Target, an RNA-binding S4 domain-containing protein from Thermodesulfobacteriota: MTEQAVRSAVIHTPFIELDKLLKRENLAATGGEAGLLIAAGLVRVNGEIERRKRRKLYPGDRVATGEKRLEVVTVLQE

Starting antibody Fv: VH: QVQLQQSGPELEKPGASVKISCKASGYTFTSYDMNWVKQSHGKSLEWIGLILPPDGKTSYNQKFRGKATLTVDKSSSTAYMDLLSLTSEDSAVYFCARMSLFETYFDYWGSGTPVTVSS VL: DIELTQSPAIMSASPGEKVTMTCSASSSVDTIHWYQQKSGTSPKRWIYDTSNLASGVPGRFSGSGSGNSYSLTISSVEAEDDATYYCQQFGDGPITFGSGTKVEIK

Backbone model:
């Protein structure tokens, strides 16, 4: 049995919108495709289906789609 | 009616600390992020940071790290900002402002708390 | 950080005139929001997502733009429009605001 590893998605903003994260992390080829996946209920945020593409994701939030798992993390700024 | 009622004006000496409050009413406190904004000289607006009331997670503008500390008390629906090691450059009006989890604009702003740091 | 440059910094207008102010972003952003602030008061949401008027905003206001360049237009100014208008973005780095456009109604 192999659990899917959680990949870190690093952000330089206070938050990132869900559709933009999916595109940036190559889980969707375009913002339009990301929006379709989200609207179809194929994306979970913190274990719950998220259907709103503008959902803000903050450091510590987890995103799941298919077998892919992401955790949003921030870059420490000095 | 959504209201963000802030604590009153502060007059402090350099080197002191101050704690500003923002009491929320008319909405579910844990369903919005809470932001703080500095307005210097009645003009410049600067975003200080935000806090998520459910778990207290914060994100700071790098400019204000070490200057501002954000906290919340969920039981009283109140957000707080501590300003540390005050200097004259900290003299400003400080606003709390909320933002929904699905929008990127501040839909309601607090009444503002003037802070004056004198020599 | 994304810098928002508002122009003009100050403008005067007579009632009934059309005014337009701009907000230029140092990098392309997806949207801009606008706030109205009257002297001695808190900012108020005014225009969100570039062109949507907040509740209670008179229809004489409009917003437009894309990419690096956005504007707020008042088709026929009224005395109550005397205020400072700020734009805001969130597209990269910290949330930032423009320096404001002060509209003075004569």
């Amino acid at each position: 049995m192999t659990e899917q590893a959680v990949r870190s998605a690093v952000i330089h903003t206070p938050f990132i919108e869900l559709d933009k994260l999916l595109k940036r992390e190559n889980l969707a080829a375009t913002g339009g495709e990301a929006g379709l996946l989200i609207a179809a209920g194929l994306v979970r945020v913190n274990g719950e289906i998220e259907r709103r593409k503008r959902r803000k994701l903050y450091p510590g939030d987890r995103v799941a789609t298919g077998e892919k798992r992401l955790e949003v993390v921030t870059v420490l700024q000095e | 009616q959504v209201q963000l009622q802030q604590s009153g004006p502060e007059l402090e000496k350099p080197g002191a600390s101050v704690k500003i409050s923002c009491k929320a009413s008319g909405y579910t406190f844990t369903s919005y992020d809470m932001n703080w904004v500095k307005q210097s000289h009645g003009k410049s607006l600067e975003w200080i940071g935000l806090i998520l009331p459910p778990d207290g997670k914060t994100s700071y503008n790098q400019k204000f790290r070490g200057k501002a500390t954000l906290t919340v008390d969920k039981s009283s629906s109140t957000a707080y900002m501590d300003l540390l090691s005050l200097t004259s450059e900290d003299s400003a009006v400080y606003f709390c402002a909320r933002m929904s989890l699905f929008e990127t604009y501040f839909d309601y702003w607090g009444s503002g708390t003037p802070v004056t740091v004198s020599s | 950080d994304i810098e928002l440059t508002q122009s003009p910094a100050i403008m005067s207008a007579s009632p009934g005139e059309k005014v337009t102010m701009t907000c230029s972003a140092s990098s392309s952003v997806d949207t801009i929001h606008w706030y109205q602030q009257k002297s001695g008061t808190s900012p108020k949401r005014w225009i969100y997502d570039t062109s949507n008027l907040a509740s209670g905003v008179p229809g004489r206001f409009s917003g437009s733009g894309s990419g690096n360049s956005y504007s707020l237009t008042i088709s026929s100014v009224e005395a109550e429009d005397d205020a400072t208008y700020y734009c805001q973005q969130f597209g990269d780095g910290p949330i930032t605001f423009g320096s404001g456009t002060k509209v003075e109604i004569k």

The site is mostly loop: His12 to Phe15, Glu17, and a stretch containing Glu50, Arg52, Arg54, Arg55, Lys56, Tyr58 and Pro59. Helical Lys20, strand residues Gly60 and Asp61, and Gln77 near the C-terminus complete it. Antibody residues carry H: or L:, target residues have no prefix, and numbering is sequential along each chain. All structures and binding changes here are computer predictions, not experimental observations.

Trial 1 swaps L:I95S, which is expected to reduce affinity. L:Ile95 in CDR-L3 only grazes Phe15, yet with serine the model cannot place the antibody reliably. Losing a nonpolar neighbor of that ring may matter, though so light a contact explains little.

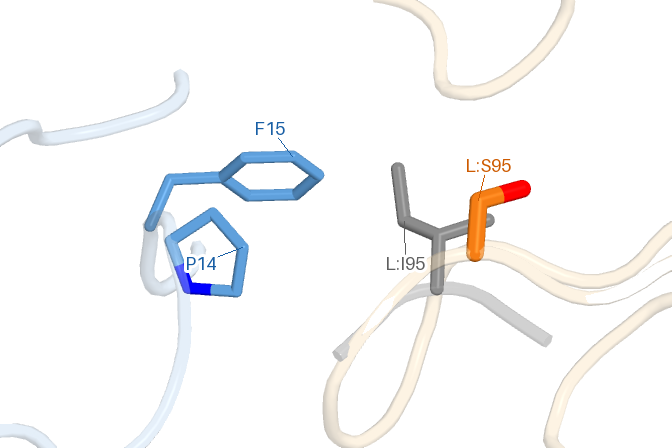
L:I95S near Pro14 and Phe15, with the old side chain gray, the new one orange and target residues blue. Only one of the repeated predictions is pictured each time, with dashes for its possible hydrogen bonds; some don't hold up in repeat predictions, and the text doesn't count them.

Trial 2 makes L:G93N, and the variant is less likely to bind, by the model. L:Gly93 forms a backbone-to-backbone hydrogen bond with His12; with asparagine, the binding geometry becomes uncertain. Glycine's flexibility and lack of a side chain may be what lets the two backbones meet.

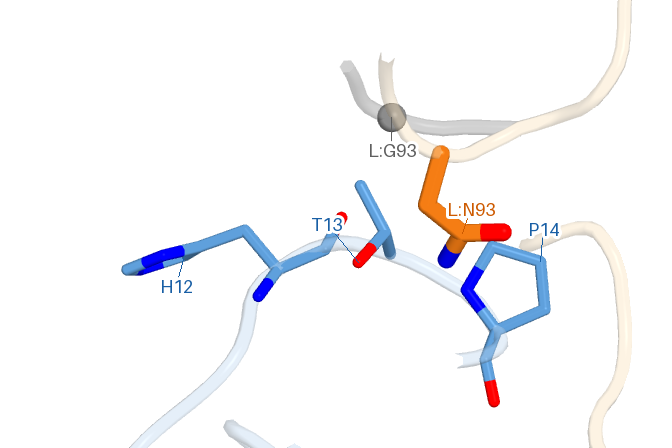
L:G93N overlaid on the earlier design's pose, with His12, Thr13 and Pro14.

In trial 3, H:D33I is expected to reduce affinity sharply. H:Asp33 in CDR-H1 forms a salt bridge with Lys56 and a hydrogen bond to Tyr58. Isoleucine can make neither, which probably explains the drop, and no dependable complex emerges.

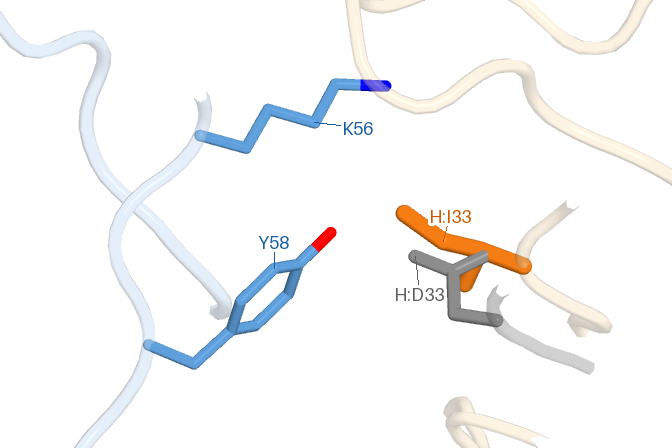
H:D33I beside Lys56 and Tyr58.

Trial 4 pairs H:F102I with L:G91N, leaving the antibody much less likely to bind, by the model. H:Phe102 in CDR-H3 lies against Arg52 and Arg55, while L:Gly91 just brushes Thr13. Isoleucine lacks the flat aromatic face that suits arginine, but with two swaps and an unresolved binding mode, neither can be singled out.

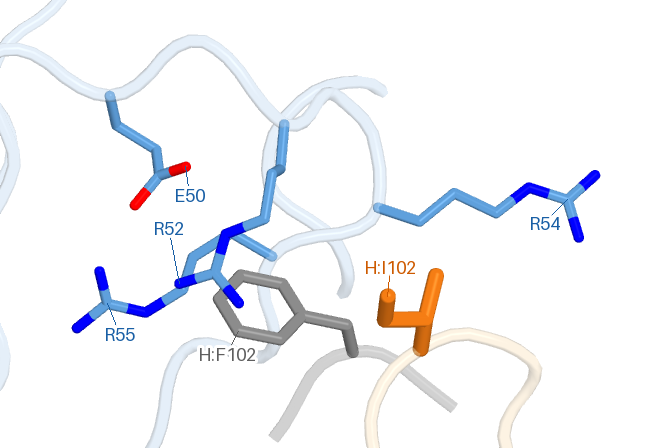
H:F102I with Glu50, Arg52, Arg54 and Arg55.

Trial 5 tries L:F90W, and affinity is expected to fall. L:Phe90 rests against Phe15, whereas the tryptophan variant has no trustworthy placement. The larger ring system may fit poorly in a space that suits phenylalanine.

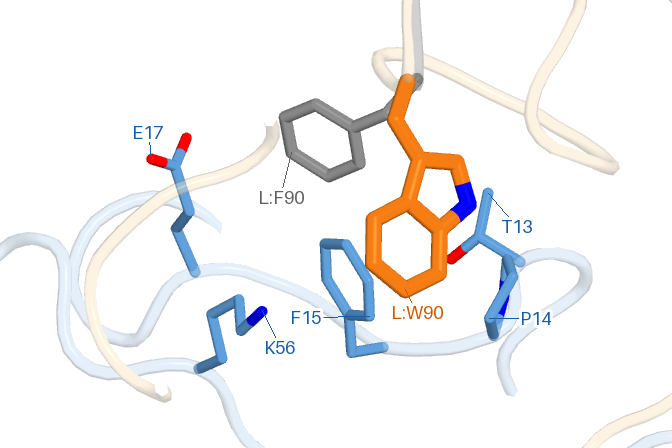
L:F90W superimposed on the earlier design's pose, with Thr13, Pro14, Phe15, Glu17 and Lys56.

Trial 6 introduces H:M99K, with a large expected loss of affinity. H:Met99 contacts both Phe15 and Lys56. The lysine variant's structure is uncertain, but a positive charge between a hydrophobic ring and another lysine is plausibly unwelcome on both sides.

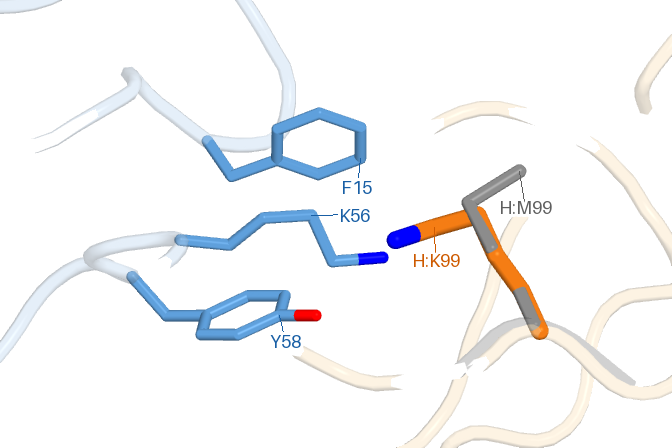
H:M99K laid over the earlier design's pose, with Phe15, Lys56 and Tyr58.

Trial 7 combines H:K57L and H:S100Y, making binding less likely, by the model. H:Lys57 in CDR-H2 donates a hydrogen bond to the Pro59 backbone, and the backbone of H:Ser100 bonds to Lys56. Leucine has no side-chain donor, and tyrosine might crowd CDR-H3. The model settles on no clear arrangement, and either swap could be responsible.

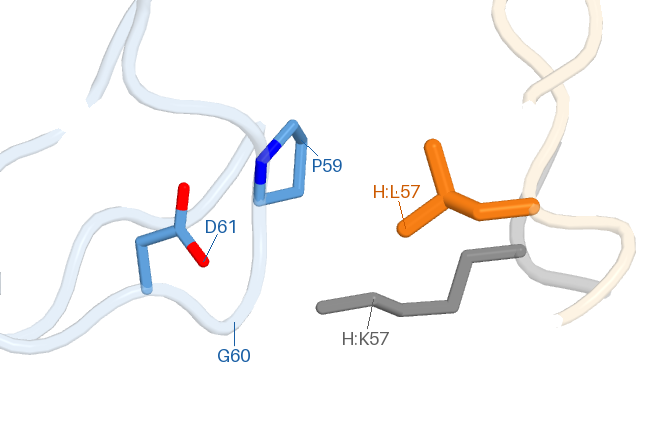
H:K57L near Pro59, Gly60 and Asp61.

In trial 8, H:L52V and H:S59G together are expected to reduce affinity. H:Leu52 leans on Tyr58 and H:Ser59 on Pro14. Both swaps shorten CDR-H2 side chains and may leave gaps, although the doubtful docking prevents checking this or separating their effects.

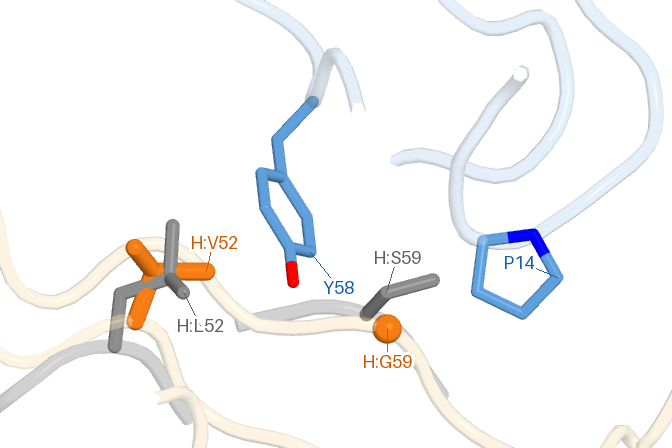
H:L52V and H:S59G with Pro14 and Tyr58.

Trial 9 swaps H:L101Y, which is expected to enhance affinity. Like leucine, H:Tyr101 makes a backbone-to-backbone hydrogen bond with Lys56 and sits against Tyr58. Elsewhere, H:Ser59 loses its contact with Pro14. An aromatic ring may cover Tyr58 better, but the contacts alone do not account for the gain. This variant becomes the running best.

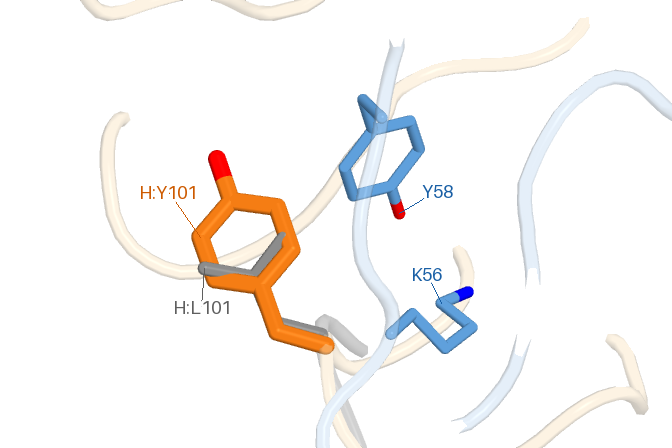
H:L101Y beside Lys56 and Tyr58.

Trial 10 adds H:S100Q to the running best, and binding becomes far less likely, by the model. Serine bonds to Lys56 through its backbone, which glutamine could do in principle, yet no reliable complex is found. Together with the tyrosine in trial 7, this suggests that a small residue helps the loop hold its shape.

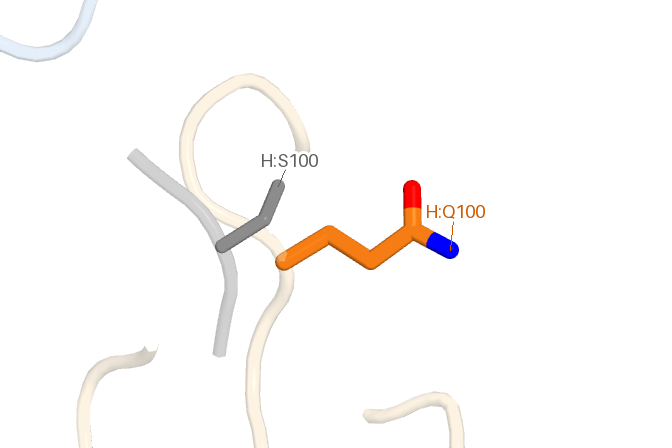
H:S100Q, with no target residue close enough to be drawn.

Trial 11 makes H:F102H and L:F90L, a pair expected to reduce affinity. Where H:Phe102 lies against Arg52 and Arg55, histidine only skims Glu17, Arg52, Arg54 and Lys56. L:Leu90 keeps the Phe15 contact and adds Thr13.

The wider interface shifts too. H:Tyr101 gains packing and a hydrogen bond with Arg52, and H:Tyr60 reaches Glu78. However, Lys56 loses its salt bridge with H:Asp33 and its backbone pairing with H:Tyr101, and H:Leu50 leaves Phe15. Those losses probably outweigh the gains, though neither swap is tested alone.

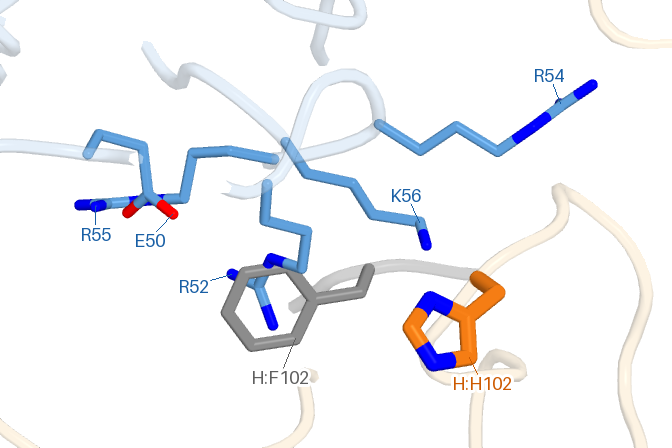
H:F102H among Glu50, Arg52, Arg54, Arg55 and Lys56.

Trial 12 pairs H:F102Y with L:G91R, and the antibody is more likely to bind, by the model. H:Tyr102 keeps phenylalanine's contacts with Arg52 and Arg55, and also packs against and hydrogen bonds to Glu50. L:Arg91 replaces glycine's faint touch on Thr13 with a salt bridge to Glu17, while coming near the like-charged Lys20. Each swap recruits an acidic residue, so either or both could supply the benefit. Both join H:L101Y in the running best.

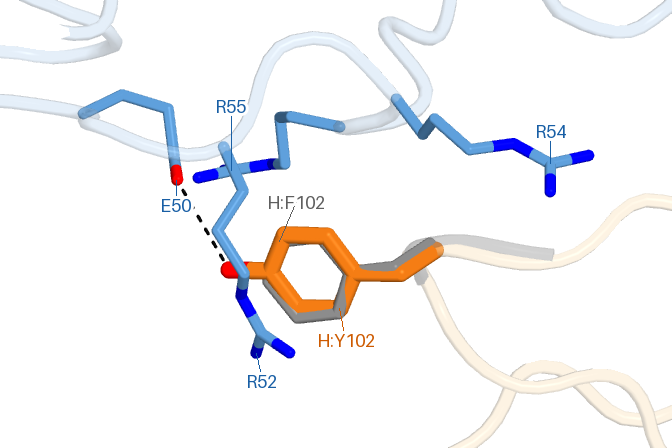
H:F102Y with Glu50, Arg52, Arg54 and Arg55.

Trial 13 follows with H:Y102S, and expected affinity drops steeply. Serine still contacts Arg52 but gives up Arg55 and both interactions with Glu50. A hydroxyl on so short a side chain seems unable to stand in for tyrosine. Along with the isoleucine and histidine variants, this points to a preference for a six-membered aromatic ring.

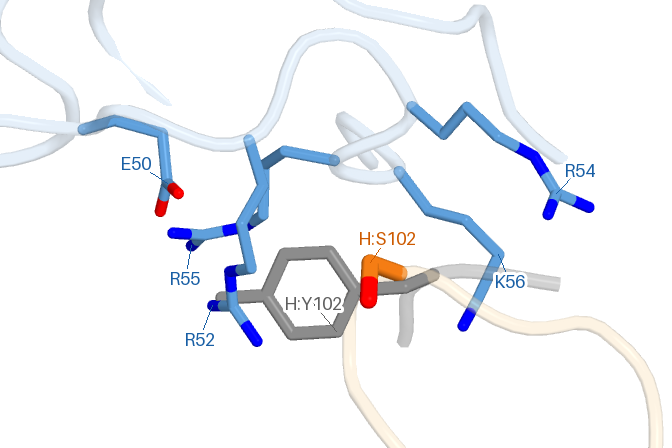
H:Y102S among Glu50, Arg52, Arg54, Arg55 and Lys56.

In trial 14, H:K57R is expected to enhance affinity. In the running best, H:Lys57 now makes only glancing contact with Pro59 and Gly60. Arginine restores the hydrogen bond to the Pro59 backbone and adds a salt bridge with Asp61, probably because its broad guanidinium group can serve both partners. The swap is carried forward.

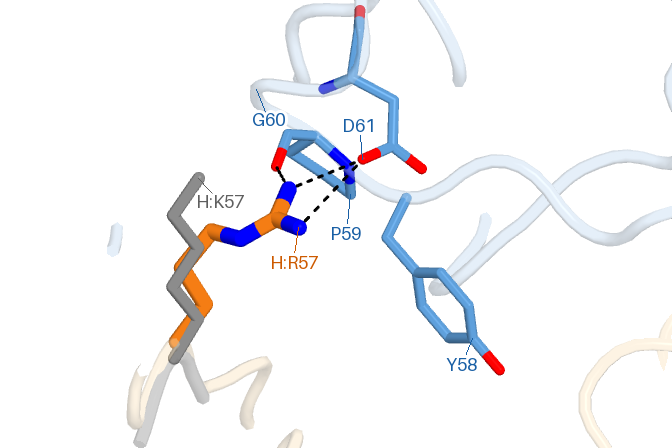
H:K57R beside Tyr58, Pro59, Gly60 and Asp61.

Trial 15 reverses a charge with H:E103R, leaving the design much less likely to bind, by the model. In the running best, H:Glu103 forms a salt bridge with Arg54 and a backbone hydrogen bond to Lys56. Arginine keeps the backbone bond but presses a positive charge against Arg54.

Elsewhere, the H:Asp33 salt bridge with Lys56 and the H:Leu50 contact with Phe15 disappear. H:Tyr101 trades its backbone pairing with Lys56 for a different backbone bond to that residue and a hydrogen bond to Arg52, while L:Phe90 picks up Thr13. The lost charge pair appears to unsettle its surroundings, and repulsion may add to the cost.

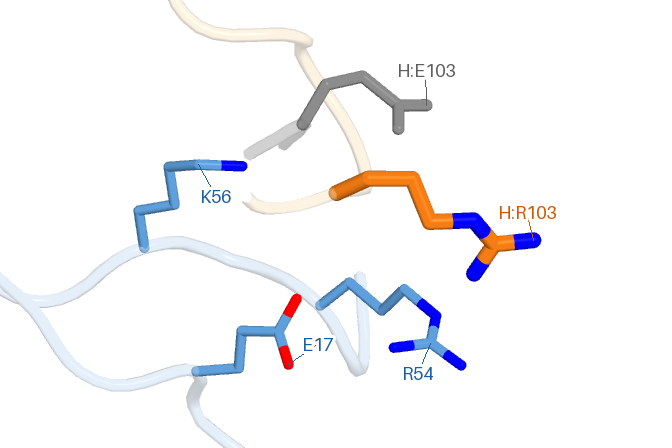
H:E103R with Glu17, Arg54 and Lys56.

Trial 16 tries H:E103Q, which is expected to reduce affinity greatly. Glutamine keeps the backbone bond to Lys56 but cannot form the Arg54 salt bridge. The same H:Asp33, H:Leu50 and H:Tyr101 interactions are lost as with arginine. In exchange come the alternative H:Tyr101 bond to Lys56, L:Phe90 against Thr13, and a bond from H:Arg65 to the Glu78 backbone. Since glutamine is neutral and about glutamate's size, the missing negative charge is the likeliest cause in both trials.

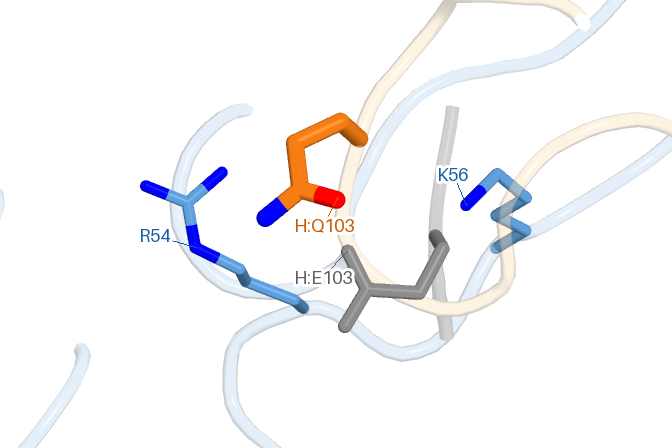
H:E103Q beside Arg54 and Lys56.

The overall best is the trial 14 design, carrying H:K57R, H:L101Y, H:F102Y and L:G91R. It is expected to have much higher affinity than the starting Fv, and its interface is modelled with confidence.

Its sequence: VH: QVQLQQSGPELEKPGASVKISCKASGYTFTSYDMNWVKQSHGKSLEWIGLILPPDGRTSYNQKFRGKATLTVDKSSSTAYMDLLSLTSEDSAVYFCARMSYYETYFDYWGSGTPVTVSS VL: DIELTQSPAIMSASPGEKVTMTCSASSSVDTIHWYQQKSGTSPKRWIYDTSNLASGVPGRFSGSGSGNSYSLTISSVEAEDDATYYCQQFRDGPITFGSGTKVEIK

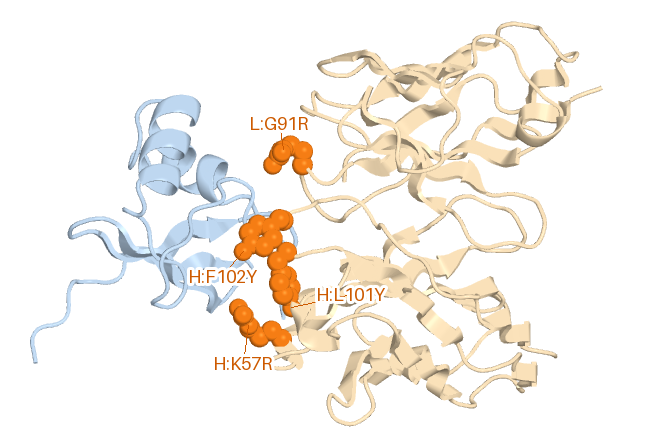
The whole final complex, with the target pale blue, the antibody pale orange and side chains that differ from the start as orange spheres.

Against this target, the predictions favor acidic partners for the basic loop: H:Asp33 for Lys56, and H:Glu103 alongside L:Asp49 for Arg54. CDR-H3 also holds Lys56 through backbone bonds, with a small serine preferred at H:100. Tyrosine suits H:101, against Tyr58, and H:102, where it spans Arg52 and Arg55 and reaches Glu50.

Around Pro14, Phe15 and Tyr58, the favored surface is largely nonpolar, built from H:Trp47, H:Leu50, H:Leu52, H:Met99, L:Phe90 and L:Ile95, with L:Gly93 pairing with the His12 backbone. Arginine fits opposite the target's acids, at H:57 for Asp61 and possibly at L:91 for Glu17, although that swap is never tested alone.

The predictions argue most strongly against removing the negative charge at H:33 or H:103, putting lysine at H:99, enlarging H:100, or giving up the ring at H:102.